# Shaping a nanobody against thioredoxin

The nanobody covers a patch of Thioalkalivibrio thioredoxin made mostly of loops, with a short stretch of helix. The patch offers neighbouring phenylalanine and histidine rings, several aliphatic side chains and some charged groups.

Target sequence: MSQSSSADKPGASGDLPALDAGGFHHRLQEVPGAAVVLFTRRGCSACHAMGDALRRWQVEGDAPALFCVDAEVDTALVREFEVFHLPALFVFVDGEYHGPLQTPPRVPLLRQALQARLRLPPEEAP

Starting nanobody: QVQLQESGGGLVQAGGSLRLSCAASGTTFSDYDMGWYRQAPGKERELVAGITSDGWIIYADSVKSRFTISRDNAKNTVYLQMNSLKPEDTAVYYCAAKTWDGGFKEYWGQGTQVTVSS

The predicted pose of the binder on its target:
Amino acid sequence: MSQSSSADKPGASGDLPALDAGGFHHRLQEVPGAAVVLFTRRGCSACHAMGDALRRWQVEGDAPALFCVDAEVDTALVREFEVFHLPALFVFVDGEYHGPLQTPPRVPLLRQALQARLRLPPEEAP
Amino acid sequence: QVQLQESGGGLVQAGGSLRLSCAASGTTFSDYDMGWYRQAPGKERELVAGITSDGWIIYADSVKSRFTISRDNAKNTVYLQMNSLKPEDTAVYYCAAKTWDGGFKEYWGQGTQVTVSS
């Protein structure tokens, strides 16, 4: 039974793919199904905890597509989604805004929150 | 648990200034991310300014450079200093608080009216 080690994959060091204002909507429309976007900033311990939980979820194998936005760099996205509480998580389905996730940073709760959000109709984007 | 009370609204002429205050009742105000929203008649409520518990600040483009958000954790109060007011700033202004305390918590004040006459 062979597995690639994390040292064998470029970008598999645990970082989530980053989105910026220029590519945000285009990239998400390339993702079929559910995607979850983390808005985060450096120096935010709750953001680190959420990032760690999302990376653990990827390892468990049933995570949706996961992305991050640096809220200190991409101020246009921060304003578009009216983010002032970090970390912030938003769900997109087939590239369209679906709604926020509000959950503690633990994989079972993230999984449960996503499933609950997906059963609801999409909300209007902020 | 947490109650928010806005004050400082009123009628002011264009070009004038107002300072809104939002007093919070609670023992952990320093842990809250605080925000000001506004809602004009017939429009969606919109974020005006936000300040996190550790001091990170965001403004809507329409108010940047004219409005200043600040917080005083010793007084459990967040402020919005509004300068160079315009008629389009007329709205009900709401204070909001967000935090994690055994789960996500979100609290809203009842709002304060700001009216800017030309």

Every structure and binding outcome here comes from computation, not experiment. Numbering is sequential along each chain and follows no antibody scheme.

At the start, binder Asp33 and Lys98 lie against target Phe84 and His85, while binder Tyr37, Leu47 and Ile58 also meet Phe84. Binder Trp56 rests on target Arg41, Ala71, Val78 and Leu86, and binder Asp54 and Asp61 form salt bridges with target Arg41 and Arg79, respectively. Each variant is built on, and compared with, the best design so far, called the template.

## p.Lys98Val

Problem: Does p.Lys98Val in CDR3 strengthen the binder's hold on the target?

Solution: No, predicted binding gets weaker. Binder Lys98 lies along target Phe84 and His85, and a short, branched valine may cover those rings less well. The variant has no reliable modelled placement to confirm this.

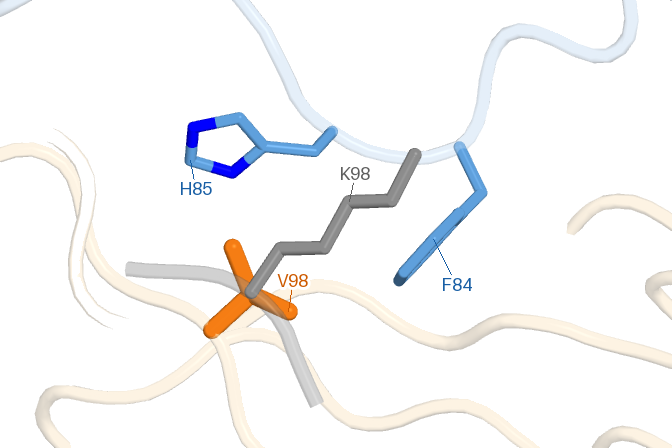
The p.Lys98Val site beside target Phe84 and His85, with the old side chain gray, the new one orange and target residues blue. In every panel, a dashed line is a polar contact in that particular model; some don't hold up in repeat predictions, and the text doesn't count them.

## p.Asp33Leu

Problem: How does p.Asp33Leu in CDR1 affect affinity?

Solution: Predicted affinity falls sharply. Binder Asp33 touches target Phe84 and hydrogen-bonds to His85. Leucine's side chain cannot make that bond, a plausible cause, although the new binding geometry is uncertain.

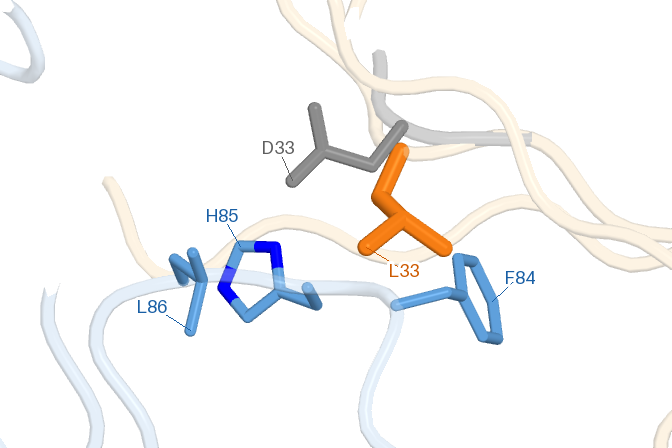
The p.Asp33Leu variant laid onto the template's pose, near target Phe84, His85 and Leu86.

## p.Thr99Lys

Problem: Does the p.Thr99Lys variant bind more tightly than the template?

Solution: No, it is predicted to bind less tightly. Thr99 in CDR3 only grazes target His85, and the variant cannot be placed with confidence, so contacts leave the loss unexplained.

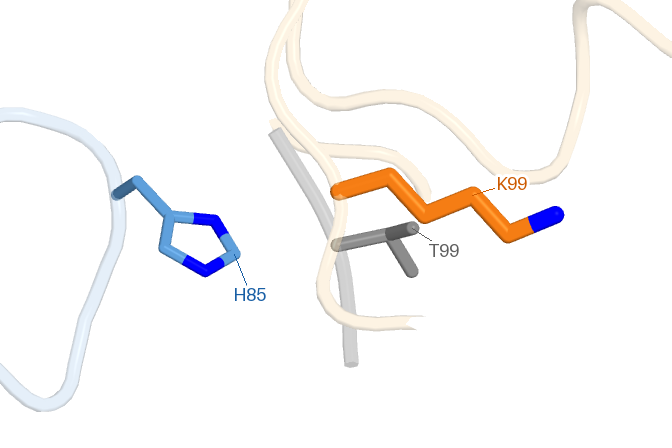
The p.Thr99Lys site beside target His85.

## p.Gly50Asn

Problem: What is the verdict on p.Gly50Asn in CDR2?

Solution: Strongly detrimental, by prediction. Binder Gly50 sits just within reach of target Phe84. No dependable pose emerges, but a polar amide may be a poor neighbour for that nonpolar ring.

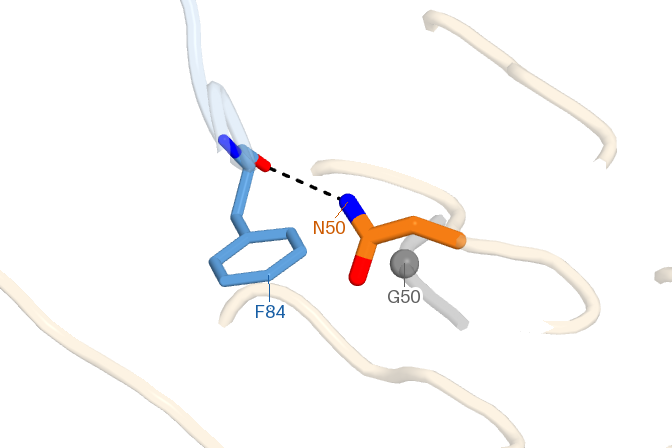
The p.Gly50Asn site beside target Phe84.

## p.Gly50Val

Problem: Does p.Gly50Val strengthen binding?

Solution: No, predicted binding stays roughly where it was, and the template keeps glycine. Binder Val50 and Ala96 now press against target Phe84, while binder Leu47 loses its packing with target Glu82, and binder Ile58 with target Arg79. Binder Glu44 also leaves the vicinity of the like-charged target Glu124. These changes may cancel. Since valine fits, size alone is unlikely to explain the asparagine result.

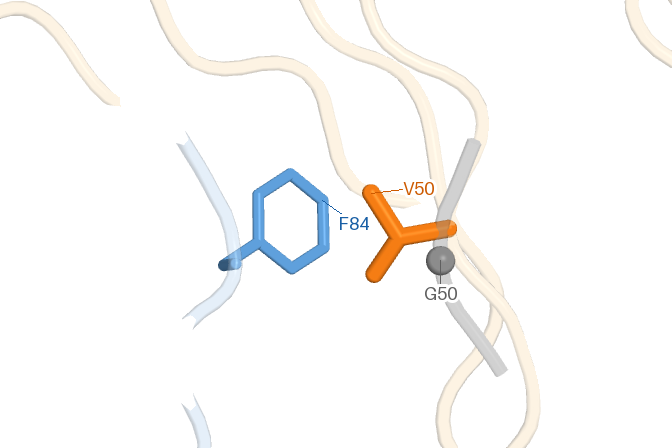
The p.Gly50Val site beside target Phe84.

## p.Ile58Thr

Problem: What does p.Ile58Thr in CDR2 do to affinity?

Solution: Predicted affinity increases, and this variant becomes the template. Binder Ile58 touches target Val78, Arg79 and Phe84, whereas threonine keeps only Phe84. Lost contacts do not explain a gain, though a smaller, more polar side chain may sit more comfortably near the charged arginine.

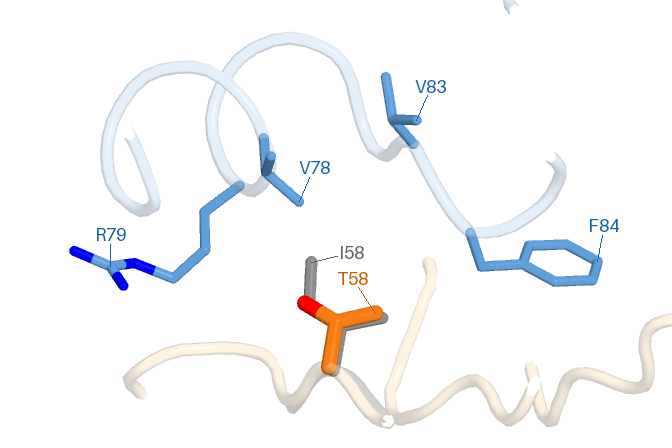
The p.Ile58Thr site with target Val78, Arg79, Val83 and Phe84.

## p.Thr58Ser + p.Lys98His + p.Phe104Leu

Problem: Does p.Thr58Ser + p.Lys98His + p.Phe104Leu bind more tightly than the template?

Solution: No, modelled binding is far weaker. In the template, binder Thr58 meets target Phe84, binder Lys98 meets Phe84 and His85, and Phe104 in CDR3 meets target Gln102. Shortening all three may loosen the packing, but the pose is uncertain and no single substitution can be blamed.

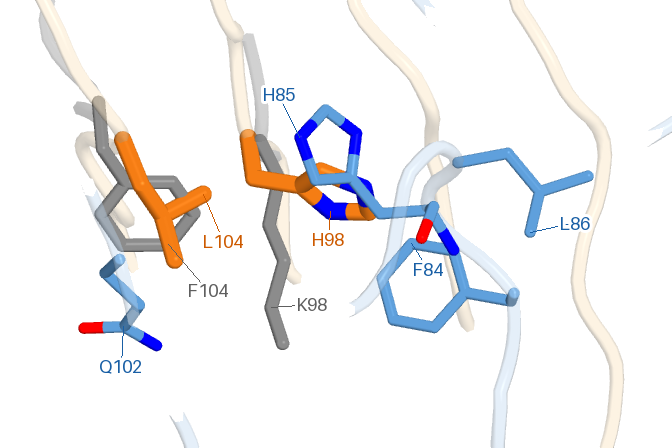
The p.Lys98His and p.Phe104Leu sites laid onto the template's pose, with target Phe84, His85, Leu86 and Gln102.

## p.Gly35Ser

Problem: What is the verdict on p.Gly35Ser in CDR1?

Solution: Highly detrimental to predicted binding. Binder Gly35 lightly brushes target Phe84. Even serine may crowd the ring or nearby binder residues, though there is no trustworthy placement to show it.

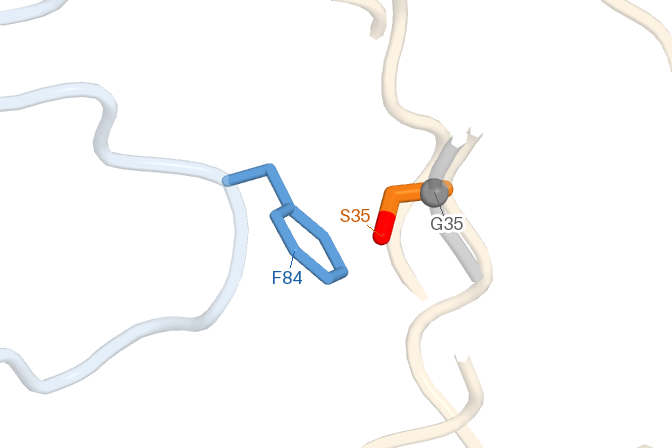
The p.Gly35Ser variant laid onto the template's pose, beside target Phe84.

## p.Trp100Asp

Problem: Does p.Trp100Asp in CDR3 strengthen the binder's hold?

Solution: Yes, it strengthens predicted binding and joins the template. Binder Trp100 rests on target Gln102, Thr103 and Pro104. Aspartate gives up that packing and hydrogen-bonds to target His85. A carboxylate can accept a bond from the histidine ring's NH, which appears to be worth more here than broad aromatic contact.

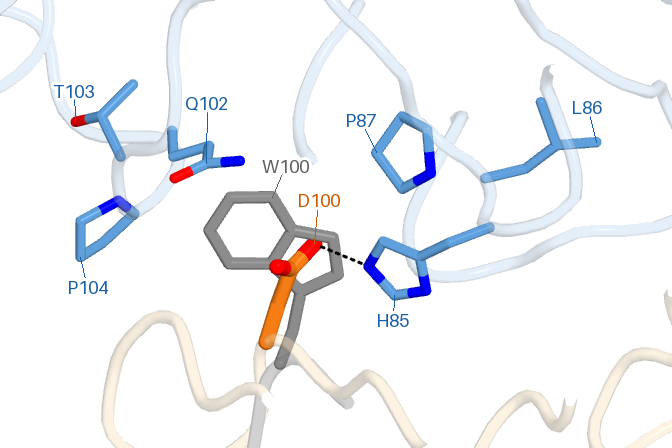
The p.Trp100Asp site with target His85, Gln102, Thr103 and Pro104.

## p.Lys98Val with Asp100 present

Problem: How does p.Lys98Val affect affinity in this newer template?

Solution: Computed affinity decreases again. Valine touches target Phe84 and His85, as lysine does, so the contact partners do not explain the drop. Lysine's reach or positive charge may matter.

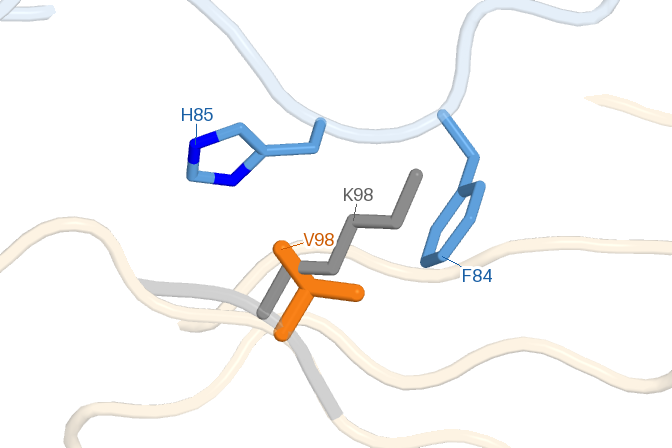
The p.Lys98Val site next to target Phe84 and His85.

## p.Asp33Phe

Problem: Does the p.Asp33Phe variant bind more tightly than the template?

Solution: No, it is expected to bind far less tightly. Its placement is unreliable, but phenylalanine, like leucine, cannot reproduce aspartate's hydrogen bond to target His85. Both results suggest that nonpolar bulk is unsuitable at binder position 33.

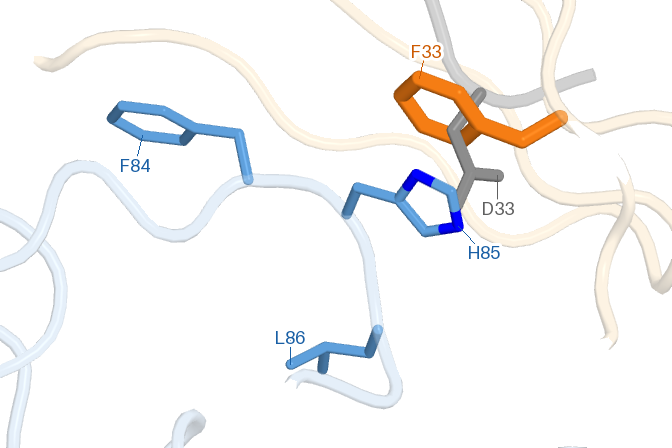
The p.Asp33Phe site with target Phe84, His85 and Leu86.

## p.Asp100Glu

Problem: What is the verdict on p.Asp100Glu?

Solution: Neutral in the prediction, so aspartate stays. Glutamate preserves the hydrogen bond to target His85, and both it and binder Phe104 gain packing against that ring. The added contact brings no clear benefit, suggesting that the shared carboxylate matters more than chain length.

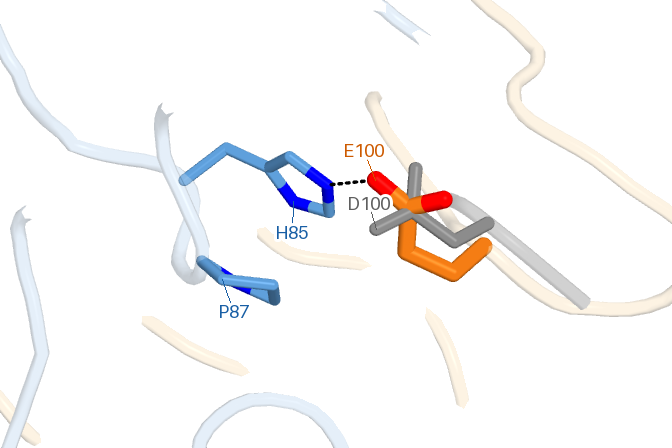
The p.Asp100Glu site with target His85 and Pro87.

## p.Asp33Ser + p.Thr52Ser + p.Asp101Glu

Problem: Does p.Asp33Ser + p.Thr52Ser + p.Asp101Glu strengthen binding?

Solution: Yes, modelled binding is stronger, and all three enter the template. Binder Ser33 retains contact with target Phe84 and His85, including the hydrogen bond, so that bond apparently needs no negative charge. Ser52 in CDR2 still skims target Phe84 but loses threonine's faint contact with target Arg41. Position 101 in CDR3 has no lasting target contact before or after.

Elsewhere, binder Leu47 regains a backbone hydrogen bond to target Glu82 seen in the starting design, and binder Trp56 adds contact with target Val83. The gain cannot be assigned to any one substitution.

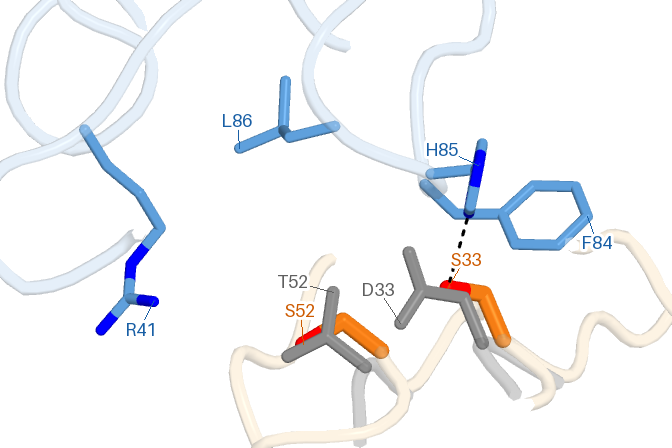
The p.Asp33Ser and p.Thr52Ser sites with target Arg41, Phe84, His85 and Leu86.

## p.Thr99His

Problem: What does p.Thr99His do to affinity?

Solution: Predicted affinity decreases. Histidine, like threonine, hardly reaches target His85, yet binder Ser33 and Asp100 both lose their hydrogen bonds to it, and Asp100 loses its packing there too. A larger residue at position 99 may disturb its neighbours, which would also fit the lysine result.

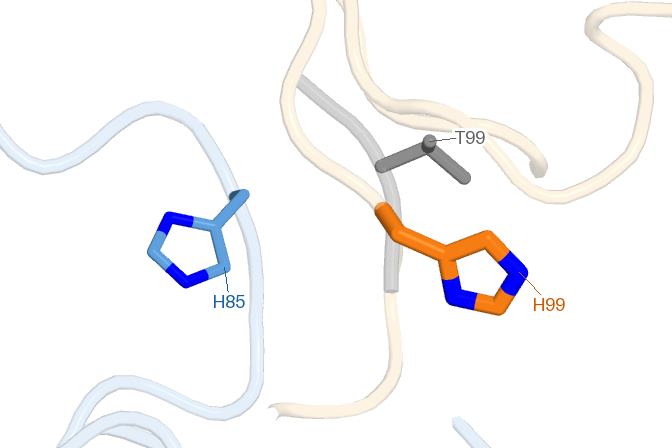
The p.Thr99His site beside target His85.

## p.Ser33Asp + p.Thr58Val + p.Lys98Ala

Problem: Does p.Ser33Asp + p.Thr58Val + p.Lys98Ala bind more tightly than the template?

Solution: No, far less tightly, by prediction. Binder Asp33 and Ala98 still meet target Phe84 and His85, and Asp33 keeps the hydrogen bond. Binder Val58, however, leaves Phe84 and only brushes target Val78 and Val83, while binder Trp56 loses its packing on Val78, Val83 and Phe84. This loosening of CDR2 may contribute, but the substitutions' separate effects are unknown.

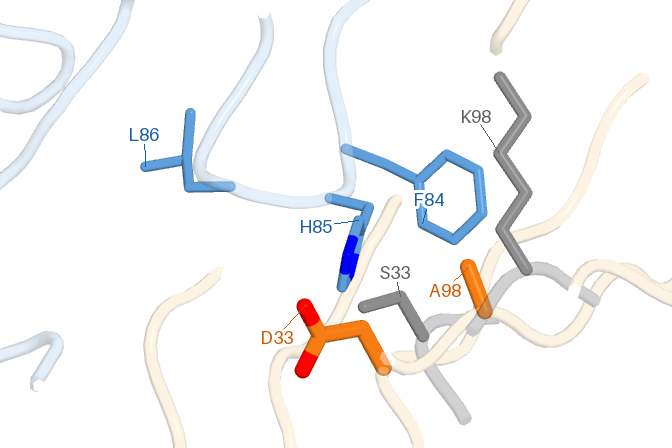
The p.Ser33Asp and p.Lys98Ala sites with target Phe84, His85 and Leu86.

## p.Gly35Phe + p.Gly50Ser + p.Phe104Trp

Problem: What is the verdict on p.Gly35Phe + p.Gly50Ser + p.Phe104Trp?

Solution: Severely detrimental to computed binding. Both binder glycines border target Phe84, and binder Phe104 rests on target Gln102. Crowding at position 35 would agree with the earlier serine result, but three simultaneous enlargements and an uncertain pose leave the cause open.

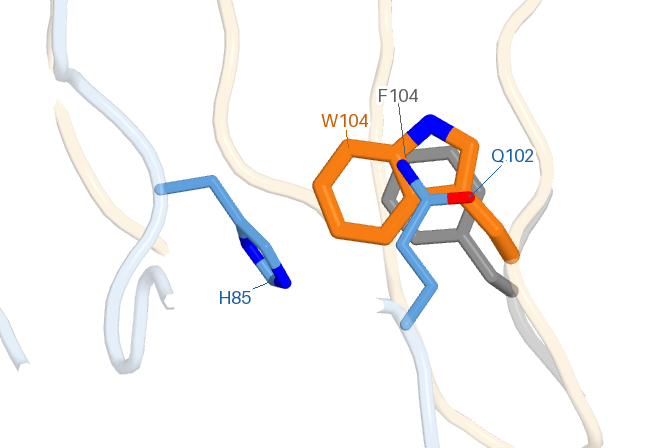
The p.Phe104Trp site laid onto the template's pose, with target His85 and Gln102.

## What this target wants from a binder

The best design is p.Asp33Ser + p.Thr52Ser + p.Ile58Thr + p.Trp100Asp + p.Asp101Glu. It is predicted to bind far better than the starting nanobody, with a confidently modelled interface.

Final nanobody: QVQLQESGGGLVQAGGSLRLSCAASGTTFSDYSMGWYRQAPGKERELVAGISSDGWITYADSVKSRFTISRDNAKNTVYLQMNSLKPEDTAVYYCAAKTDEGGFKEYWGQGTQVTVSS

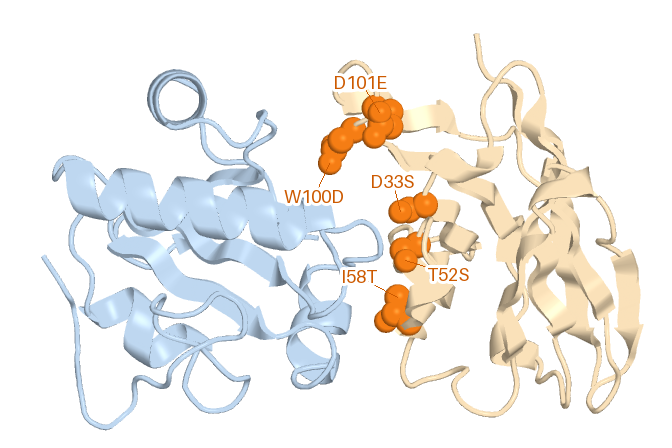
The final complex, with the target pale blue, the binder pale orange and side chains that differ from the start as orange spheres.

The predictions favor a binder that surrounds target Phe84 and offers hydrogen bonds to target His85. Binder Tyr37, Leu47, Trp56 and Thr58 gather around Phe84, with threonine preferred to isoleucine at 58. His85 is best served by a small polar residue at binder position 33 and a carboxylate at 100. Lysine, touching both rings, is the favored choice among those tried at 98.

Binder Trp56 supplies broad aromatic packing, Asp54 and Asp61 pair with target Arg41 and Arg79, and binder Phe104 covers target Gln102. No variant tests these positions individually, so their value is inferred from the modelled contacts.

The predictions disfavor nonpolar bulk at binder position 33, replacing Gly35, asparagine at 50 (where valine is tolerated), valine at 98, and lysine or histidine at 99. On this surface, well-placed polar groups appear to count for more than extra contact alone.